User: The target is a DUF3024 domain-containing protein from Hyphomicrobiales.

Target sequence: MAATMLGMSMGGKAQPNDLDKRRVERALKTRRRYRYVEPAVQPVPGGYRIESACCSRNIDPDGGIVDIALLLFDEEQGQWDLFRKDHGKGLWAWDCRHARLSAVLDVLTFDEHRKFWQ

Starting minibinder: QRLEFDLSIVEAVAEALPRGDLTLEEFGRQAAERGQDVRDRFFLHILHRIYRATVRAAARRRQ

Structure prediction before any mutation:
Amino acid sequence: MAATMLGMSMGGKAQPNDLDKRRVERALKTRRRYRYVEPAVQPVPGGYRIESACCSRNIDPDGGIVDIALLLFDEEQGQWDLFRKDHGKGLWAWDCRHARLSAVLDVLTFDEHRKFWQ
Amino acid sequence: QRLEFDLSIVEAVAEALPRGDLTLEEFGRQAAERGQDVRDRFFLHILHRIYRATVRAAARRRQ
Repeated sequence: MAATMLGMSMGGKAQPNDLDKRRVERALKTRRRYRYVEPAVQPVPGGYRIESACCSRNIDPDGGIVDIALLLFDEEQGQWDLFRKDHGKGLWAWDCRHARLSAVLDVLTFDEHRKFWQ
Repeated sequence: QRLEFDLSIVEAVAEALPRGDLTLEEFGRQAAERGQDVRDRFFLHILHRIYRATVRAAARRRQ
């Protein structure tokens, strides 16, 4: 019973893939801040790592490439996890989980509290 | 914050234990030995998932 229901819900697309990479790239064009800088979407196991030239002297005074976000798809649960980079600690911190890629991308691009585009 | 991880620790476990068959509990022990805080079971599932995806991607590259 439970295994059958979970098996039916596991029909999501393999990650990463070219189509969803393009969806992430297009969504990033709607970001509210740092629109001068062009971020890069790097395919990684299970999802996408988003990097950008540094927009903040507090993060990298030399203006190098910094991590912005990590998106990972949970195939078993059909859920996307969004992580932010804590640059002070050098750690990835979990932010939120949503069923739709568009929902986590909205969180990332709106970035109400400057947790991603710092 | 409590739900934070060092991705390199997950990668180190994946390199040391490349079959991708660790149970959640076994992965938690390996990650904890390397300094990762694994007290939150929801977050431990996320880290275990990253471990398995990393091992599968490495296996595909070797084909």

Reply: Every structure and outcome here is a model's prediction, not an experimental measurement.

User: What does Phe5Leu/Phe43Ala/Ile46Glu do to the binder?

Reply: Predicted affinity falls sharply, so the start remains the working design. Originally, Phe5 in the binder's strand lies against target Phe83 and Trp92, while Phe43 and Ile46 in helix 3 meet target Trp94 and Phe83, respectively. The mutant has no reliable placement, plausibly because it removes two rings and brings a charge to an aromatic patch.

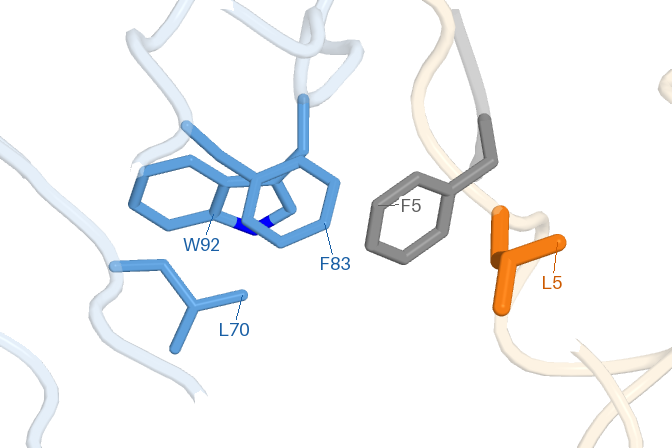
Phe5Leu is overlaid on the earlier pose near target Leu70, Phe83 and Trp92, with the old side chain gray, the new one orange and target residues blue. Dashes in these pictures mark polar contacts in a single prediction; some don't hold up in repeat predictions, and the text doesn't count them.

User: What about Gln1Asp/Leu3Phe/Ser8Ala?

Reply: It is predicted to improve binding and becomes the working design. Like leucine, Phe3 in the strand rests on target Trp94 and hydrogen-bonds to its backbone. A ring may suit that tryptophan better, though the replacement is not isolated. Binder positions 1 and 8 make no lasting contact before or after.

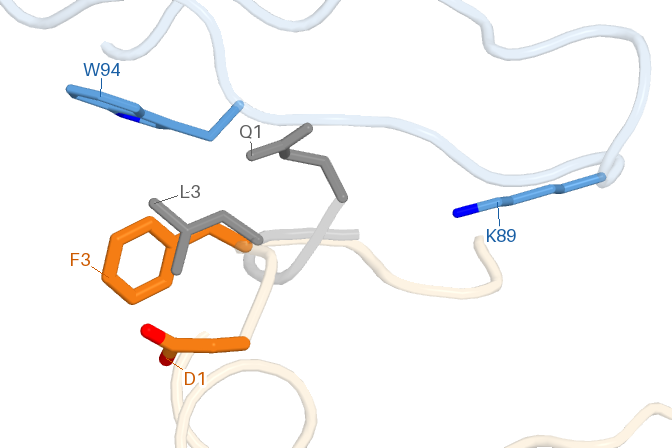
Leu3Phe and Gln1Asp are shown with target Lys89 and Trp94.

User: How does Asp1Gln/Arg19Asp fare?

Reply: Predicted affinity rises, and both replacements carry forward. Neither loop position engages the target, so their contacts don't explain the gain. The binder shifts: its Phe43 gains target Phe83 and Trp94, and its Phe42 trades target Phe83 for Arg97. Binder Leu7 leaves target Trp92, and binder Arg49 loses a hydrogen bond to the backbone of target Leu72.

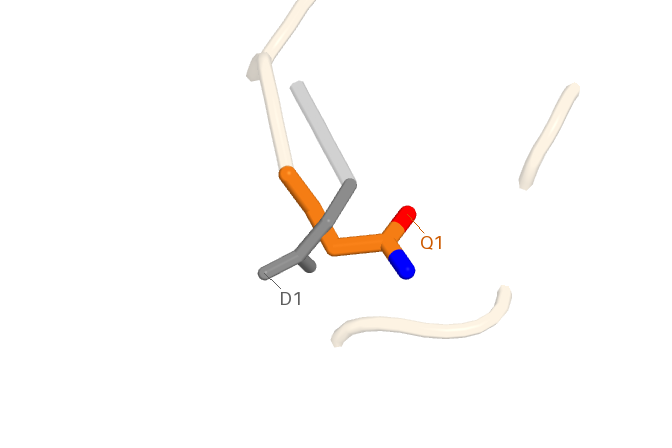
Asp1Gln is shown with no target residue near enough to draw.

User: And Phe3Leu/Phe5Met/Phe42Gln?

Reply: This mutant scores far below the working design and is dropped. It removes the strand's rings from target Leu70, Phe83, Trp92 and Trp94, and a helix 3 ring from target Trp94 and Arg97. No dependable pose emerges, suggesting that these aromatics matter as a group.

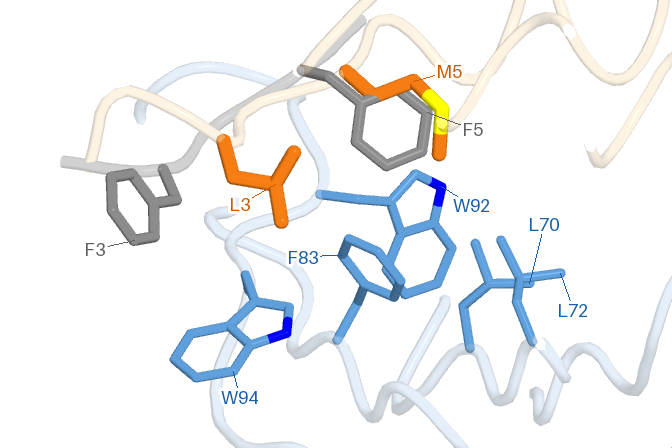
Phe3Leu and Phe5Met appear with target Leu70, Leu72, Phe83, Trp92 and Trp94.

User: What happens with Arg2Glu/Arg29Ala/Thr54Phe?

Reply: Predicted affinity is about unchanged, so the working design stays. Binder loop position 2 swaps a salt bridge with target Asp86 for one with Arg84, and position 29 in helix 2 stays out of contact. In helix 3, Phe54 leans on target Pro45, which threonine only grazes, while binder Phe42 loses target Arg97. These changes may offset one another.

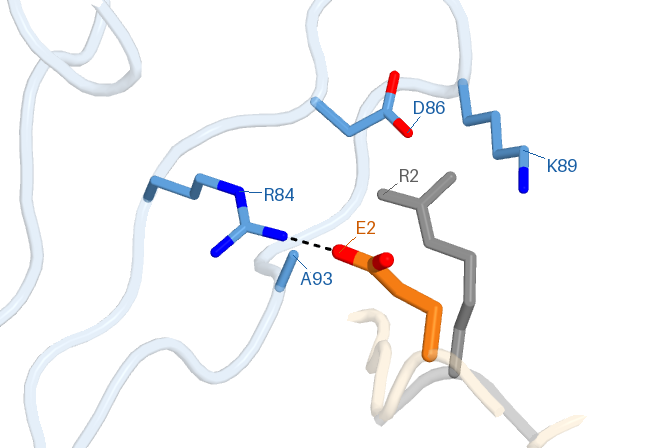
Arg2Glu is shown with target Arg84, Asp86, Lys89 and Ala93.

User: What does Glu4Tyr/Phe43Tyr/Thr54Trp do?

Reply: It is predicted to weaken binding greatly and is not kept. Tyr4 in the strand exchanges a salt bridge to target Lys89 for packing and a hydrogen bond to target Asp86. Binder Trp54 rests on target Pro45. Binder Tyr43 keeps target Trp94 but loses Phe83, which binder Ile46 picks up. A hydroxyl may be unwelcome in that nonpolar patch, but the contacts hardly explain so large a loss.

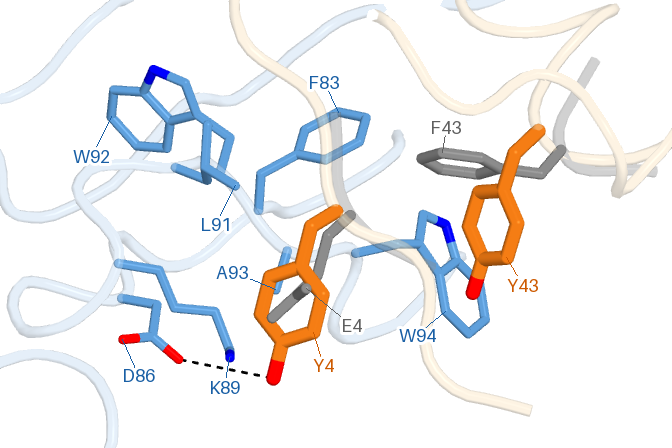
Glu4Tyr and Phe43Tyr appear with target residues including Phe83, Asp86, Lys89 and Trp94.

User: How about Arg2Ile/Phe3Gln/Ala53Val?

Reply: Predicted affinity falls steeply, and the working design stands. The pose shifts, and the three positions lose their respective target partners: Asp86, Trp94 and Pro45. Binder Phe43 also leaves target Phe83. Position 3 may matter most, since both its packing and its backbone pairing disappear.

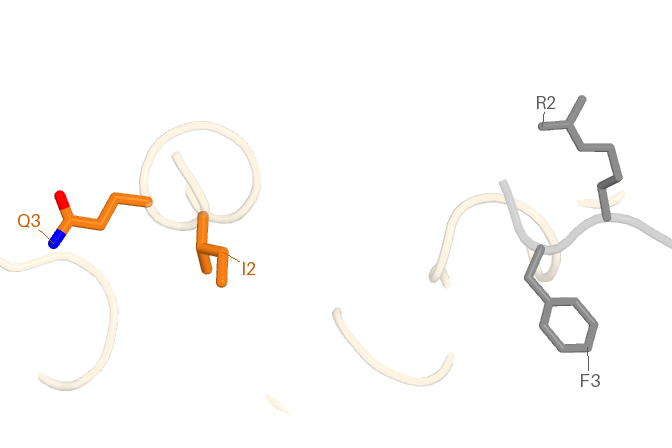
Phe3Gln and Arg2Ile are shown with the old binder overlaid on the new pose and no target residue within drawing range.

User: And Arg2Glu/Phe42Pro?

Reply: The pair is predicted to impair binding and is set aside. Binder position 2 loses its salt bridge to target Asp86, and position 42 lets go of target Trp94 and Arg97. Proline is the likelier cause, since it tends to disrupt helices and Arg2Glu is tolerated in an earlier mutant.

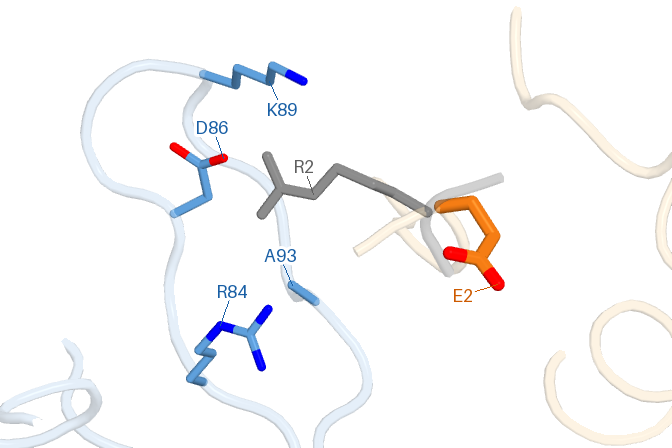
Arg2Glu appears alongside target Arg84, Asp86, Lys89 and Ala93.

User: What about Arg2Glu/Glu4Ala?

Reply: It scores about level with the working design, which stays. The salt bridges to target Asp86 and Lys89 vanish, but Ala4 in the strand still touches target Leu91 and Ala93. Those bridges seem dispensable, although relief of like-charge repulsion and a new bridge from binder Arg52 to target Glu76 may compensate.

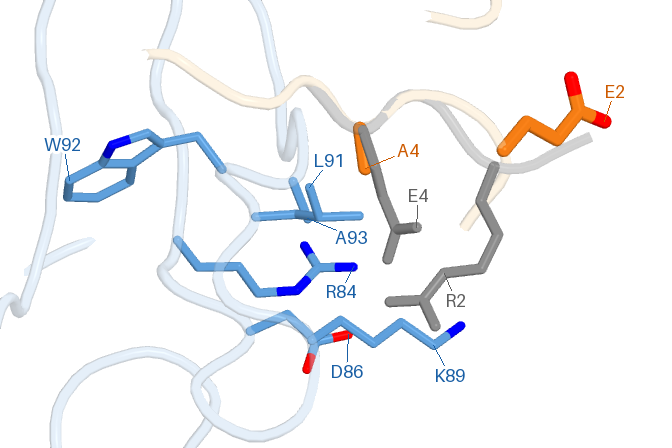
Glu4Ala and Arg2Glu are shown with target residues including Asp86, Lys89, Leu91 and Ala93.

User: How does Asp6Phe/Phe42Tyr compare?

Reply: It scores far below the working design and is discarded. The binder adopts a different pose, with loop position 6 off target Leu91. Binder Tyr42 merely brushes target Trp92, whereas phenylalanine lies against Trp94 and Arg97. Either the bulkier loop or the added hydroxyl could be responsible.

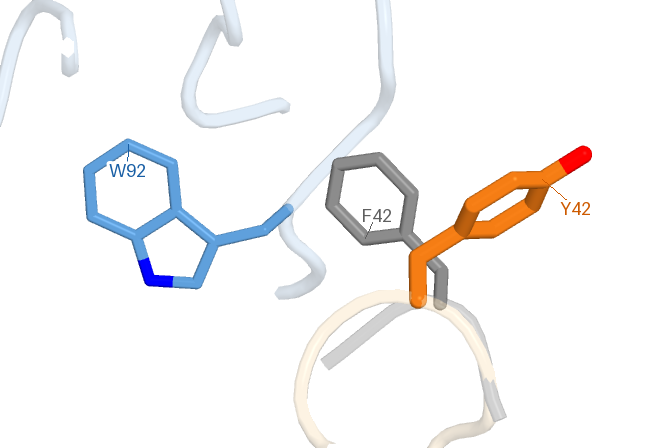
Phe42Tyr is shown with target Trp92, the old binder overlaid on the new pose.

User: What does His45Arg/His48Ser/Ile50Leu do?

Reply: These helix 3 replacements are predicted to strengthen binding, and all enter the working design. Binder Arg45 forms a salt bridge with target Glu76, where histidine has no stable partner. Leu50 keeps isoleucine's contact with target Leu72, and position 48 stays free. Target Phe83 now meets binder Phe3 and Ile46 instead of Phe43. A long, positive side chain plausibly suits the acidic loop, though repacking may contribute too.

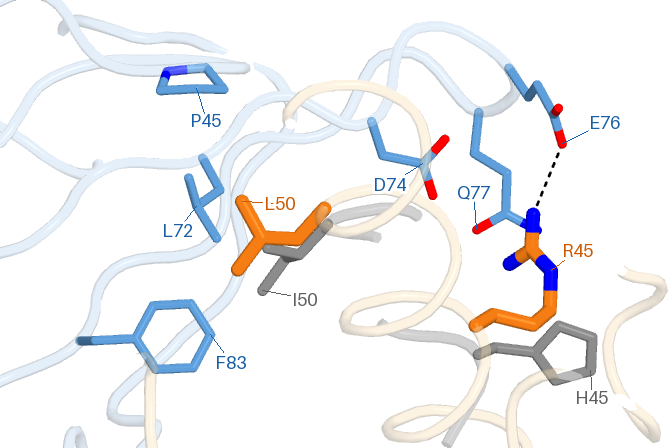
Ile50Leu and His45Arg appear with target residues including Leu72, Asp74, Glu76 and Phe83.

User: And Leu7Ser/Phe43Leu/Arg49Phe?

Reply: Predicted affinity falls a long way, so none is kept. Binder Arg49 forms salt bridges with target Asp74, Glu75 and Glu76, whereas uncharged phenylalanine only skims Phe73. The pose shifts, binder Leu43 loses target Trp94, and Ser7 in helix 1 loses leucine's faint contacts. Lost charge pairing and lost packing probably both count.

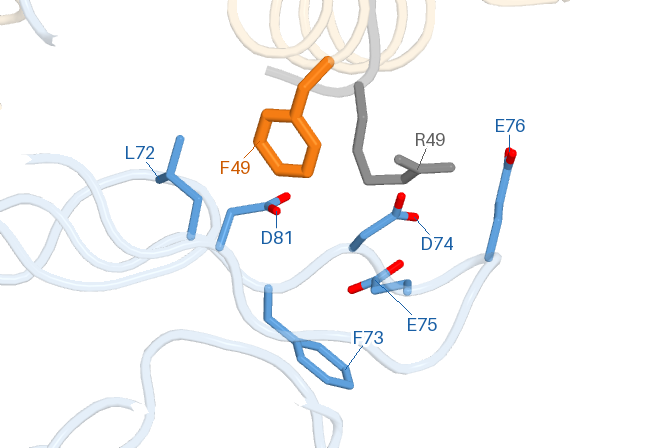
Arg49Phe is shown with target residues including Phe73, Asp74, Glu75 and Glu76.

User: What happens with Leu7Val/Arg45Tyr/Leu50Tyr?

Reply: This mutant is predicted to impair binding severely, leaving the working design in place. Binder Tyr45 exchanges the salt bridge for packing and hydrogen bonds with target Asp74 and Glu76. Binder Val7 meets target Trp92, and Tyr50 reaches target Pro45 as well as Leu72. Target Phe83 loses binder Phe3 and Ile46 while regaining Phe43. The missing charge or that rearrangement may outweigh the added contacts.

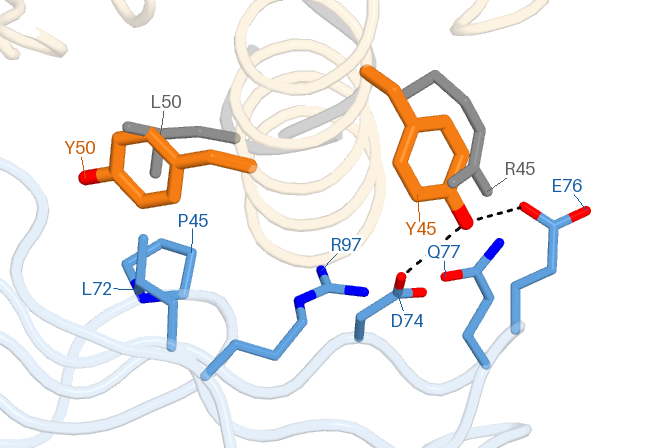
Arg45Tyr and Leu50Tyr appear with target residues including Pro45, Leu72, Asp74 and Glu76.

User: How about Phe3Ile/Glu4Thr/Phe5Ile?

Reply: Predicted affinity falls sharply, and the existing strand stays. Binder Ile3 loses target Phe83 and the backbone bond to Trp94, while Thr4 loses the bridge to target Lys89. Binder Ile5 keeps target Phe83 and the backbone bond to Trp92, but its side chain no longer reaches Leu70 or Trp92. Strand-favoring residues apparently cannot stand in for the broad rings.

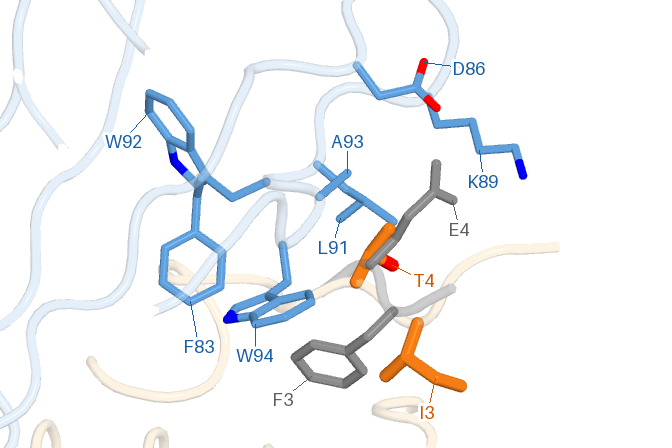
Glu4Thr and Phe3Ile are shown with target residues including Phe83, Lys89, Leu91 and Trp94.

User: What does Glu4Gln/Phe5Trp/Phe42Leu give?

Reply: It is predicted to weaken binding greatly and is dropped. With no trustworthy pose, the new contacts are unknown. Tryptophan may be too large for the space between target Leu70, Phe83 and Trp92, but the mutant also removes the charge facing target Lys89 and a ring facing Trp94.

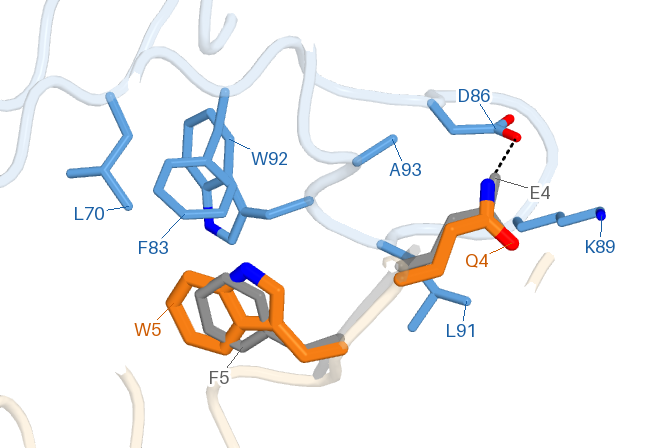
Glu4Gln and Phe5Trp appear with target residues including Leu70, Phe83, Lys89 and Trp92.

User: And Phe5Tyr/Arg45Tyr/Leu50Val?

Reply: The mutant scores far below the working design, which is retained. Its placement is uncertain. Possible causes are a hydroxyl in binder Phe5's nonpolar site, the loss of the charge paired with target Glu76, and a shorter reach toward target Leu72.

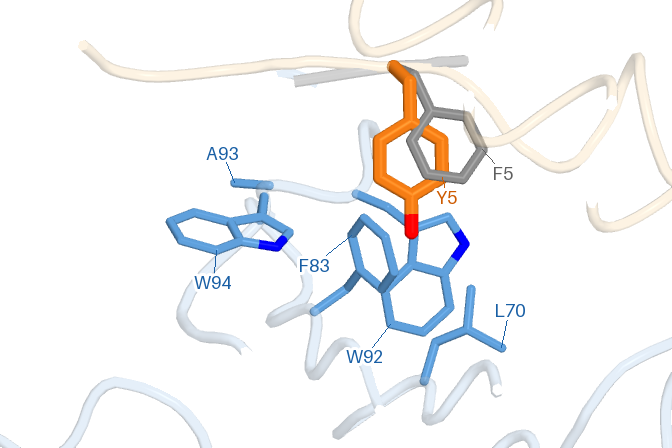
Phe5Tyr is shown with target Leu70, Phe83, Trp92, Ala93 and Trp94.

User: What about Phe3His/Phe5Lys/Leu50Arg?

Reply: Predicted affinity falls heavily, and nothing carries forward. No convincing complex is modelled. Polar or charged side chains replace those covering target Leu70, Leu72, Phe83, Trp92 and Trp94, and burying them on that surface is probably costly.

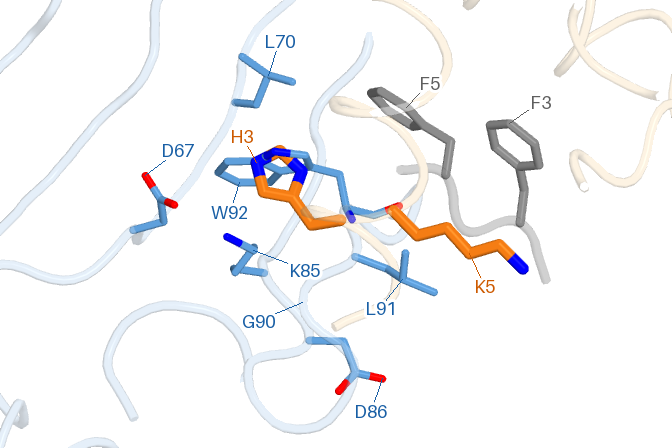
Phe3His and Phe5Lys are overlaid on the earlier pose, with target residues including Leu70, Asp86, Leu91 and Trp92.

User: Which design is best overall?

Reply: The one carrying Leu3Phe/Ser8Ala/Arg19Asp/His45Arg/His48Ser/Ile50Leu. It scores far above the start, and its interface is predicted with confidence.

Final sequence: QRFEFDLAIVEAVAEALPDGDLTLEEFGRQAAERGQDVRDRFFLRILSRLYRATVRAAARRRQ

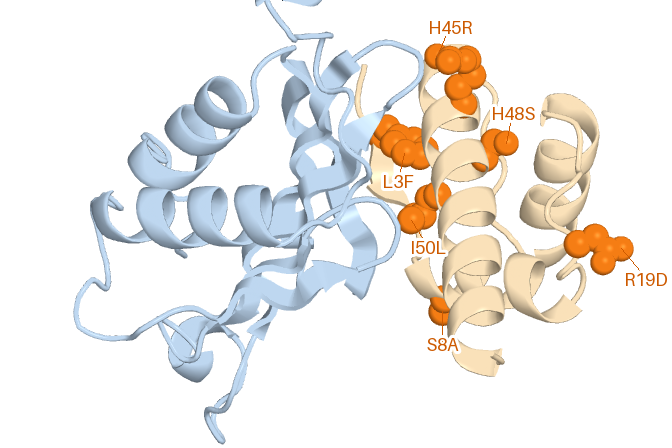
The whole final complex shows the target in pale blue, the binder in pale orange and side chains differing from the start as orange spheres.

User: What does this target want from a binder?

Reply: The predictions favor a strand that pairs with the backbone of target Trp92 and Trp94, with phenylalanines at binder positions 3 and 5 covering those residues, Leu70 and Phe83. In helix 3, they favor Phe42 and Phe43 against target Trp94, and aliphatic Ile46 and Leu50 against target Phe83 and Leu72. Binder arginines at 45, 49 and 52 complement the target's acidic stretch from Asp74 to Glu76, while alanines at 53 and 57 meet target Pro45.

Charges at binder positions 2 and 4 look negotiable. The predictions disfavor mutants that replace the interface phenylalanines, even with tyrosine, put charges on the nonpolar patch, or exchange binder Arg45 or Arg49 for aromatics. Because every mutant combines replacements, each single-position preference remains an inference.